# Sequence changes in an antibody Fv designed against a Bacillota flavin reductase like domain-containing protein

Target sequence: MAFRKISISELSFNPFDKIGKQWMLLTGGDSSSFNTMTASWGQLGVLWNKDVFTCYIRPNRYTYGFIEKGECFTASFFGEEFRQALSFCGSNSGRDCDKVKEAGLTPAEIGGCMAFEEAELVLVCRKLYSYDLQESGFLTDDGIPEKFFSKDPYHRAYISEITGVYVKE

Starting Fv, with each chain numbered sequentially: VH: QVQLVQSGAEVVKPGASVKVSCKASGYTFTHFIIHWVRQAPGQGLEWIGSIISFLDETNYAQKFQGRATLTVDTSISTAYMELSRLRSDDTAVYYCTRPVYVGLSETLVWGKGTTVTVSS VL: DIVMTQTPLSLSVTPGQPASISCKSSQSLLTYGGYYTLSWYLQKPGQSPQSLIYKASSRISGVPDRFSGSGSGTDFTLKISRVEAEDVGVYYCGQVVADLITFGSGTKVEIK

Folding the sequences together gives this model.
């Protein structure tokens, strides 16, 4: 089945379920060298009169370099039957270059960026702005920095324009 | 090769809390999933929850929501399960377990279990 | 959520005779890769559970070939062609997915 480009206004899902429960693969790089990681944090919305997708990546993740250097990246969403593939991609180091093949996923260029034939929805993203979360930015005393950043680096956030939305026909 | 070494047996009073540890040995403890499962005397296996490090997420069975807390200290490769407001029916052997991949298929490596006895 | 139903709940078997355990899931366990995420575990008396079968039919290394798994869709079977004394224990079917494990109720196997 081929992918069809749709407008953002045709999207109809709860982003708390789509991102937080369904999960996604964030993929950066090009056809000669790419990498992907499983993620469940992000936002969809409007900023600077653009439809945006914001994601958060710790600098110690292998995929970080691919997304940081690339002109584009993708967020790919999958049906429940791919849960094991998403679990595998998250549990194994991206340094193992064959994890996409071992996950049984087929790399494909969608909207000019690397993604996967098996995805049900692909967001093609162009980075607009990045910033690092910092300890000084926390406005409440809820223990968030202690829970998430005492042993792990602060995330880099990427505010990105959604330049294409692709769904499987 | 990979072993999950659990803390020793606990006897606790109703209303108290217990914290069970599970140390992974033999390699660096990164990008992991740990599940917790219990088994009351004469009963089957009951899933409590999971911690998924690569998503910074914890998941709980509905029965344990609000009473169980799963945490991890990656610097010493140790996962923890804390259960609060203990009742006599919380008496069980508590196991940590983790998936091991054979291709995409998952199977489990189990800790030896920690017996928790809630005694009035 | 998926429900796993095992039958029978217990089996009493004459040594050397076959045994068969059924596991039914409330939903198909088929993956995109064409295999099933159904595993079988044995818990011997006084021990933690141990894996026997994964992908419905693949034996874990070191598991005797008298153990076989079969099935498709929602219906799965574990067979022991000739039960031996060391096979005593409780057998569980289960599915493991990253954020969830679902177990069957268990089948106790005893020697009579």
């Amino acid at each position: 089945m081929a992918f069809r480009k749709i407008s953002i206004s045709e999207l109809s899902f709860n982003p708390f379920d789509k991102i937080g429960k369904q999960w996604m693969l964030l993929t950066g790089g090009d056809s000669s060298s790419f990498n992907t990681m499983t993620a469940s944090w992000g936002q969809l919305g409007v900023l600077w009169n653009k439809d945006v997708f914001t994601c958060y990546i710790r600098p110690n993740r292998y995929t970080y370099g691919f997304i940081e250097k690339g002109e584009c990246f993708t967020a790919s969403f999958f049906g429940e039957e791919f849960r094991q593939a998403l679990s595998f991609c998250g549990s194994n180091s991206g340094r193992d270059c064959d994890k996409v093949k071992e996950a049984g996923l087929t790399p494909a260029e969608i909207g000019g960026c690397m993604a996967f034939e098996e995805a049900e929805l692909v967001l093609v993203c162009r980075k607009l702005y990045s910033y690092d979360l910092q300890e000084s930015g926390f406005l409440t005393d809820d223990g968030i920095p202690e829970k998430f950043f005492s042993k792990d680096p602060y995330h880099r956030a990427y505010i990105s324009e959604i330049t294409g939305v692709y769904v499987k026909e | 090769q990979v072993q999950l070494v659990q803390s020793g047996a606990e006897v606790v009073k109703p209303g108290a809390s217990v914290k069970v540890s599970c140390k992974a040995s033999g390699y660096t403890f990164t990008h992991f999933i740990i599940h917790w499962v219990r088994q009351a005397p004469g009963q089957g296996l009951e899933w409590i929850g999971s911690i998924i490090s690569f998503l910074d997420e914890t998941n709980y069975a509905q029965k344990f929501q609000g009473r169980a807390t799963l945490t991890v200290d990656t610097s010493i490769s140790t996962a923890y399960m804390e259960l609060s407001r203990l009742r006599s029916d919380d008496t069980a052997v508590y196991y940590c377990t983790r998936p091991v991949y054979v291709g995409l298929s998952e199977t489990l490596v189990w800790g030896k279990g920690t017996t928790v006895t809630v005694s009035s | 959520d998926i429900v796993m139903t095992q039958t029978p709940l217990s089996l009493s078997v004459t040594p050397g005779q076959p045994a068969s355990i059924s596991c039914k899931s409330s939903q198909s366990l088929l993956t995109y890769g064409g295999y099933y995420t159904l595993s079988w575990y044995l818990q011997k008396p006084g021990q933690s559970p141990q894996s026997l079968i994964y992908k419905a039919s693949s034996r874990i290394s070191g598991v005797p070939d008298r153990f076989s798994g079969s099935g498709s869709g929602t219906d799965f079977t574990l067979k022991i062609s000739r039960v031996e004394a060391e096979d005593v224990g409780v057998y569980y079917c289960g599915q493991v997915v990253a954020d969830l494990i679902t177990f069957g109720s268990g089948t106790k196997v005893e020697i009579k």

All structures were computed, and the effect of each change was judged from those predictions rather than measured.

## 1. Heavy-chain Y101→A

Heavy-chain Y101, in CDR-H3, hydrogen-bonded to target S87 and S91 and lay against F88 and S91. With Y101→A, the design ranked far lower and had no reliable pose. Alanine lacks both ring and hydroxyl, suggesting that this helical patch needed a large side chain, hydrogen bonding, or both.

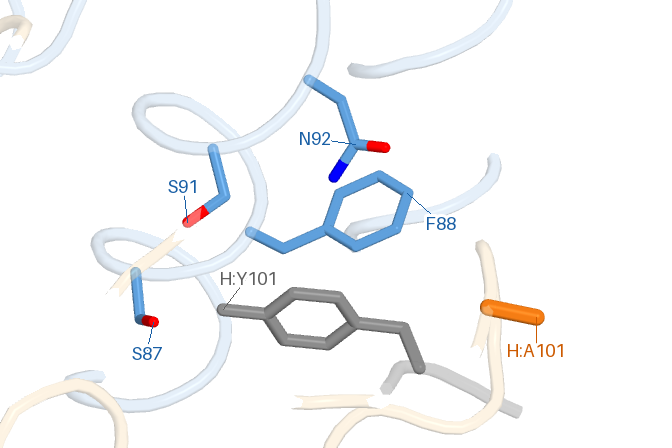
Heavy-chain Y101→A overlaid on the earlier pose, with the old side chain gray, the new one orange, and target S87, F88, S91 and N92 blue. Each close-up shows one of several predicted models, with close polar atoms joined by dashes; the description keeps to bonds found in a majority of the models.

## 2. Heavy-chain D56→G, light-chain T37→H and V97→A

Heavy-chain D56, in CDR-H2, formed a salt bridge with target R58 and contacted W41 and F148. Light-chain T37 (CDR-L1) touched target Q84, and V97 (CDR-L3) touched R83. Together, D56→G, T37→H and V97→A were predicted to impair binding severely, and the binder's placement became uncertain. Losing the salt bridge was a plausible cause, but the other changes could also have contributed.

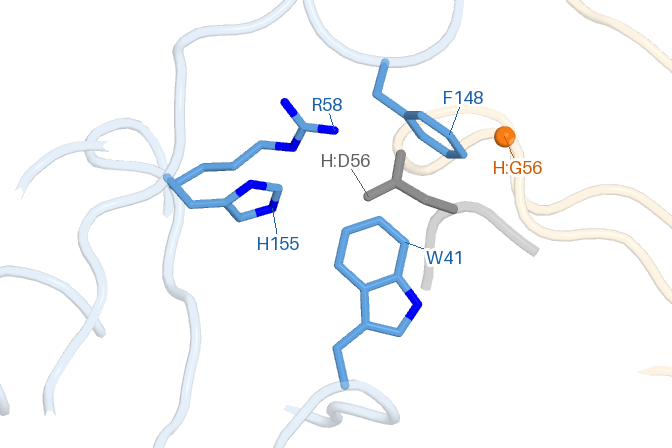
Heavy-chain D56→G overlaid on the earlier pose, with target W41, R58, F148 and H155.

## 3. Heavy-chain Y101→M

Y101→M put a flexible, nonpolar side chain in place of the heavy-chain tyrosine that engaged target S87, F88 and S91. This variant was predicted to bind worse than the working design. Methionine still reached F88 but lost both serines, and light-chain V97 and D99 lost their contacts with target R83. Hydrophobic bulk apparently replaced only part of what tyrosine provided.

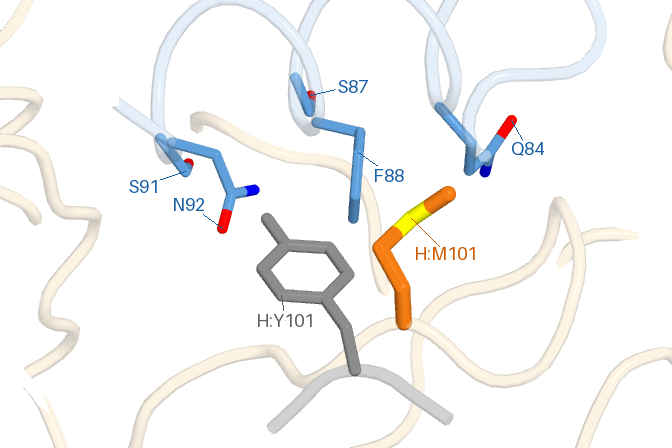
Heavy-chain Y101→M with target Q84, S87, F88, S91 and N92.

## 4. Heavy-chain I33→L, light-chain L30→I

Heavy-chain I33 (CDR-H1) only grazed target S87 and S91, as light-chain L30 (CDR-L1) did E81. Although I33→L and L30→I merely moved a side-chain branch, the pair ranked much lower and gave no dependable complex. Such faint contacts did not explain the result.

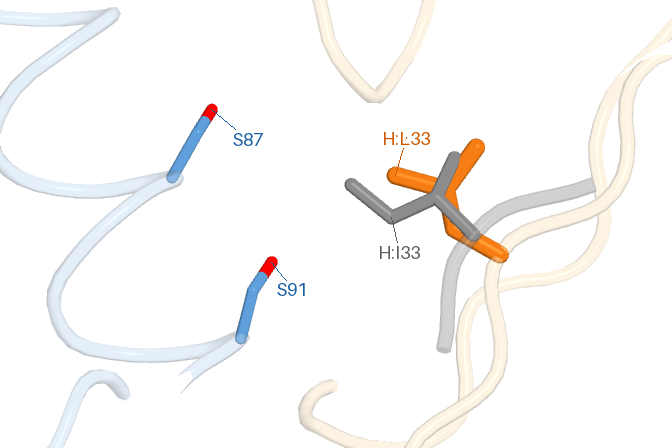
Heavy-chain I33→L beside target S87 and S91.

## 5. Heavy-chain I33→V, light-chain Q95→N and A98→R

This round combined I33→V, at the heavy-chain position skimming target S87 and S91, with Q95→N and A98→R in CDR-L3. Light-chain Q95 had no consistent target contact, while A98 rested against target W23. Predicted binding was far worse, with no well-defined pose. Arginine may have crowded W23 or been repelled by nearby target R83, though no change was tested alone.

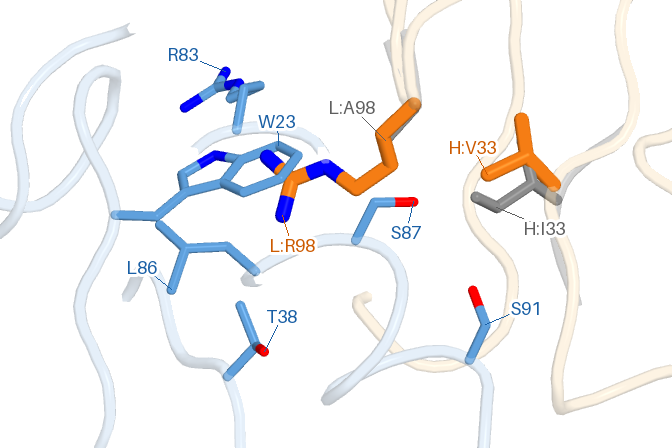
Light-chain A98→R and heavy-chain I33→V overlaid on the earlier pose, with target W23, R83, S87 and S91.

## 6. Heavy-chain L55→Y and Y101→N

Heavy-chain L55, in CDR-H2, nestled against target W23, T38, A39 and S40, while Y101 engaged S87, F88 and S91. The combination of L55→Y and Y101→N ranked far below the working design and could not be placed reliably. Tyrosine may have been too large for the leucine site, and asparagine, though polar, too short to replace Y101.

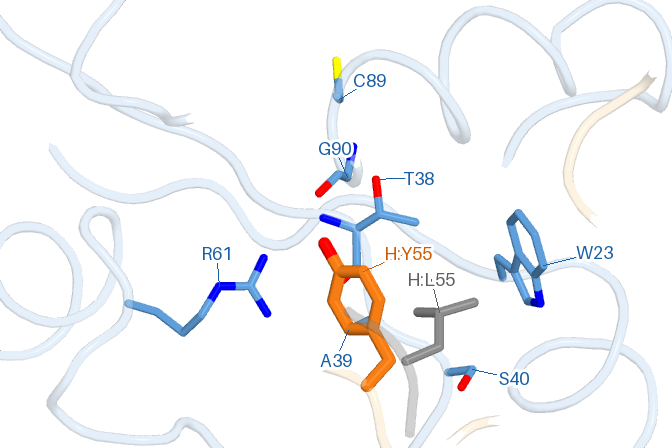
Heavy-chain L55→Y overlaid on the earlier pose, with target W23, T38, A39 and S40.

## 7. Heavy-chain F54→P

Heavy-chain F54, in CDR-H2, contacted target T38, S87, G90 and S91, and its backbone hydrogen-bonded to R61. F54→P alone was predicted to impair binding greatly, leaving the pose unresolved. Proline removed a broad packing surface and may also have distorted the loop carrying L55 and D56.

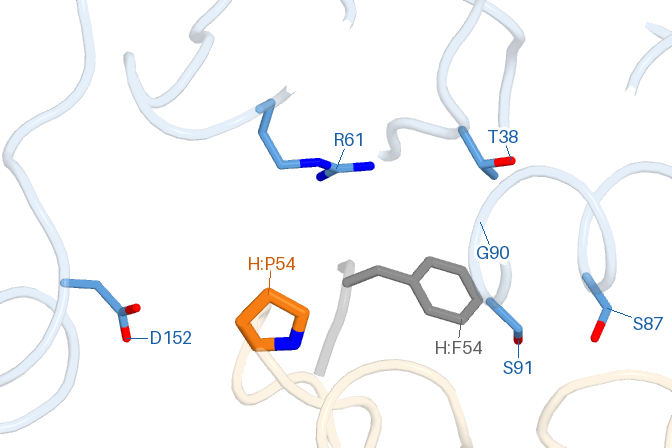
Heavy-chain F54→P overlaid on the earlier pose, with target T38, R61, S87, G90 and S91.

## 8. Heavy-chain F54→Y and L104→P, light-chain Y32→R

F54→Y added a hydroxyl to the heavy-chain ring facing target T38, S87, G90 and S91. It came with L104→P in CDR-H3, where leucine contacted target F88 and A103, and Y32→R in CDR-L1, where tyrosine contacted E81 and F82. The variant ranked much lower, without a trustworthy pose. A crowded hydroxyl, a constrained CDR-H3 or the lost light-chain ring could each have been responsible.

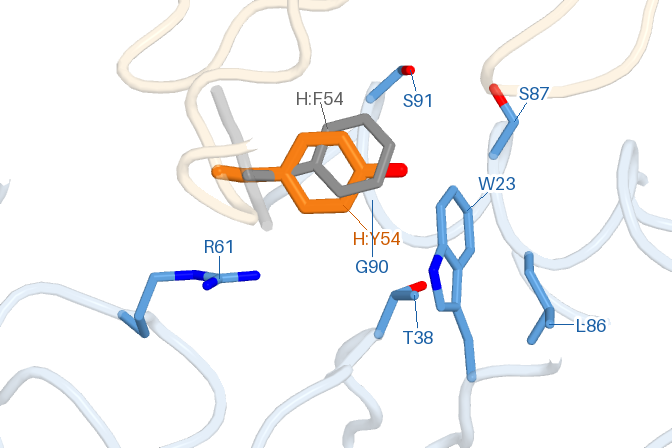
Heavy-chain F54→Y with target T38, R61, S87, G90 and S91.

## 9. Heavy-chain L55→K

L55→K introduced a positive charge where the heavy-chain leucine met target W23, T38, A39 and S40. The design was predicted to bind far worse, and no convincing complex emerged. The site probably favored a compact, nonpolar side chain, since lysine is costly to bury and target R58 lay nearby.

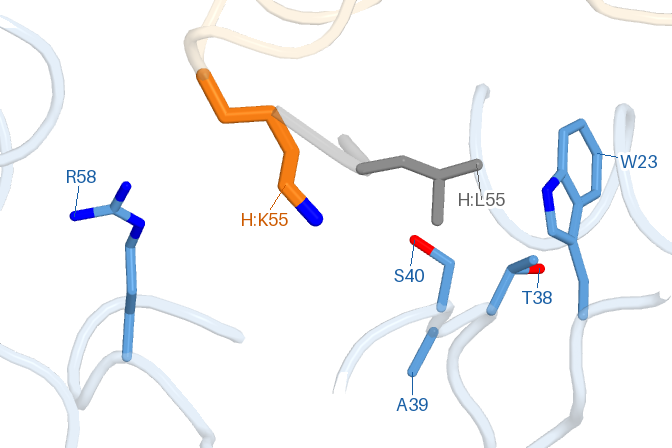
Heavy-chain L55→K overlaid on the earlier pose, with target W23, T38, A39, S40 and R58.

## 10. Heavy-chain D56→K and Y101→I, light-chain T37→L

D56→K reversed the heavy-chain charge paired with target R58, and Y101→I replaced the ring at target S87, F88 and S91. Light-chain T37→L altered a contact with target Q84. The ranking fell steeply, and the binder's position was uncertain. Charge repulsion and lost serine hydrogen bonds were likely but inseparable causes. The working design was still the starting sequence.

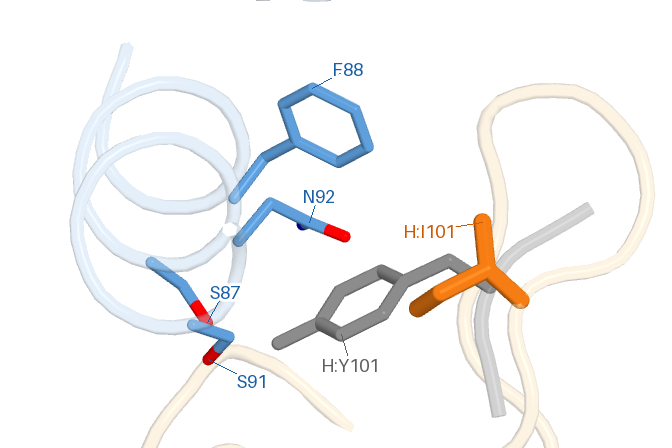
Heavy-chain Y101→I overlaid on the earlier pose, with target S87, F88, S91 and N92.

## 11. Light-chain T31→Q, Y32→W and D99→E

In CDR-L1, T31 brushed target E81 and Q84, and Y32 lay against E81 and F82. In CDR-L3, D99 contacted target W23 and formed a salt bridge with R83. Together, T31→Q, Y32→W and D99→E were predicted to improve binding, and all were carried forward.

Light-chain Q31 contacted target E81 and Q84 and hydrogen-bonded to the Q84 backbone. W32 kept the tyrosine's partners, reached target E118 and formed a backbone-to-backbone hydrogen bond with E81. E99 preserved the aspartate's interactions, while heavy-chain E106 gained packing against target Q84. The larger CDR-L1 side chains probably covered this surface more fully, although individual contributions were unresolved.

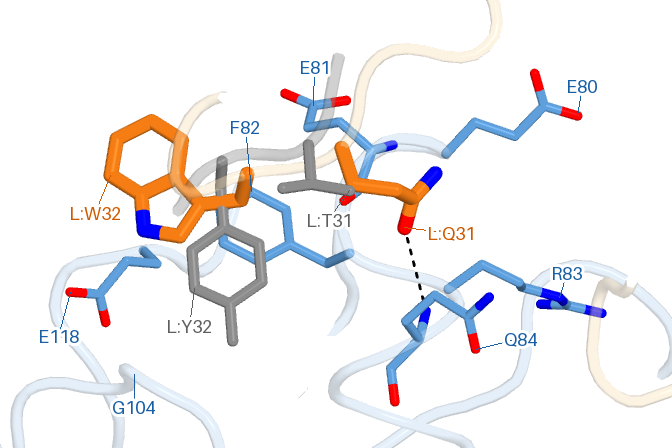
Light-chain Y32→W and T31→Q with target E81, F82, Q84 and E118.

## 12. Light-chain Y35→R

Light-chain Y35, in CDR-L1, made only marginal contact with target Q84. Y35→R left the ranking essentially unchanged and was not retained. Arginine was equally peripheral. Light-chain Q31 gained hydrogen bonds to the target backbone at E80 and R83, while heavy-chain E106 lost its packing against Q84, shifts that may have offset each other.

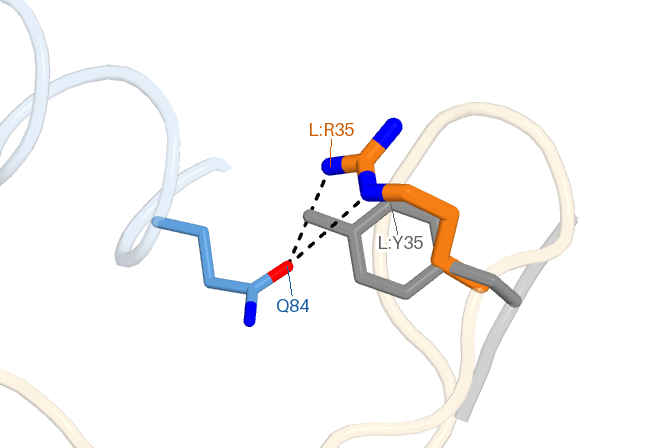
Light-chain Y35→R beside target Q84.

## 13. Heavy-chain L104→I

Heavy-chain L104 rested against target F88 and A103. With L104→I, the variant ranked higher and became the working design. Isoleucine kept those contacts and added both packing and a hydrogen bond from its backbone to target Q84. Elsewhere, heavy-chain H31 gained a hydrogen bond to target R61, and light-chain T37 lost contact with Q84. Branching closer to the backbone may have seated CDR-H3 more snugly against the target helix.

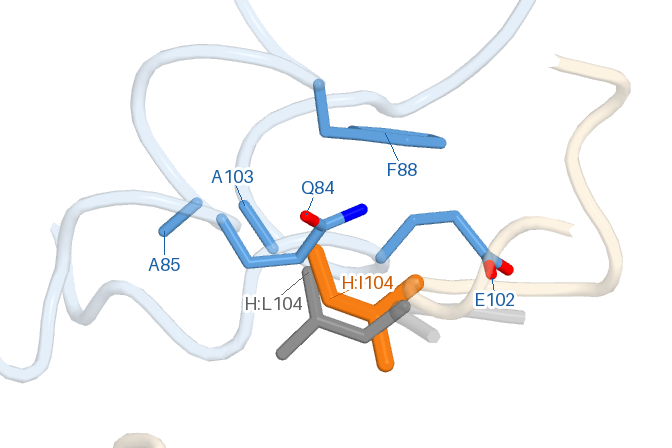
Heavy-chain L104→I with target Q84, A85, F88 and A103.

## 14. Heavy-chain E106→Q, light-chain Y35→L

In the working design, heavy-chain E106 (CDR-H3) and light-chain Y35 both lay against target Q84, and E106 also hydrogen-bonded to it. With E106→Q and Y35→L, the design was predicted to bind better, and both changes were kept.

Q106 retained the hydrogen bond without the packing, and L35 still contacted Q84. Heavy-chain I104 reached target A85 and light-chain T37 regained Q84, whereas light-chain W32 lost its packing on target E81 and V97 on R83. A neutral amide and a smaller neighbor may have fitted better around Q84, but neither was tested alone.

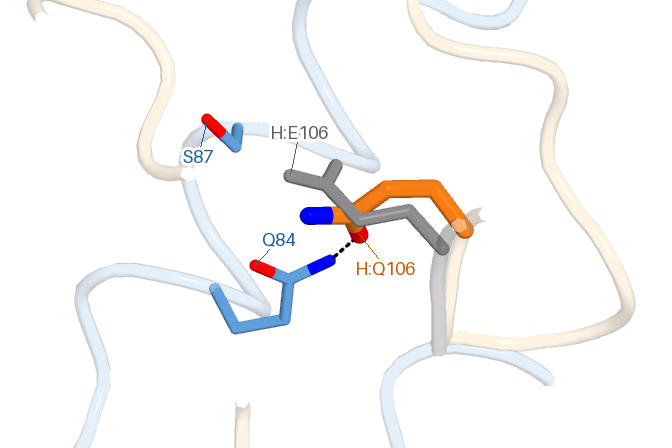
Heavy-chain E106→Q with target Q84 and S87.

## Final design and target preferences

The best design carried heavy-chain L104→I and E106→Q with light-chain T31→Q, Y32→W, Y35→L and D99→E. It ranked far higher than the start and had a confidently predicted interface.

Final sequence: VH: QVQLVQSGAEVVKPGASVKVSCKASGYTFTHFIIHWVRQAPGQGLEWIGSIISFLDETNYAQKFQGRATLTVDTSISTAYMELSRLRSDDTAVYYCTRPVYVGISQTLVWGKGTTVTVSS VL: DIVMTQTPLSLSVTPGQPASISCKSSQSLLQWGGLYTLSWYLQKPGQSPQSLIYKASSRISGVPDRFSGSGSGTDFTLKISRVEAEDVGVYYCGQVVAELITFGSGTKVEIK

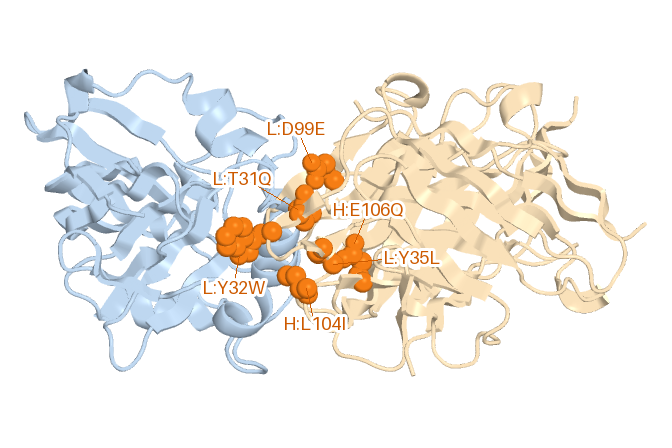
The final complex, with the target pale blue, the binder pale orange and the changed side chains as orange spheres.

The predictions favored preserving a heavy-chain core: aromatic F54 against target T38, S87, G90 and S91, nonpolar L55 against W23 and T38 to S40, and the ring and hydroxyl of Y101 at F88 and S91. Acidic residues at heavy-chain 56 and light-chain 99 complemented target R58 and R83, respectively, although neither was tested in isolation.

The predicted gains centered on target E81 to A85. They favored β-branched, hydrophobic isoleucine at heavy-chain 104 and, as parts of combined changes, a large aromatic at light-chain 32, hydrogen-bonding glutamines at light-chain 31 and heavy-chain 106, and leucine at light-chain 35.

The clearest changes to avoid, according to the predictions, were proline at heavy-chain 54, lysine at 55, and alanine or methionine at 101. Changes to heavy-chain I33 and D56 appeared only in combinations that ranked far lower, so they warranted caution without being individually implicated.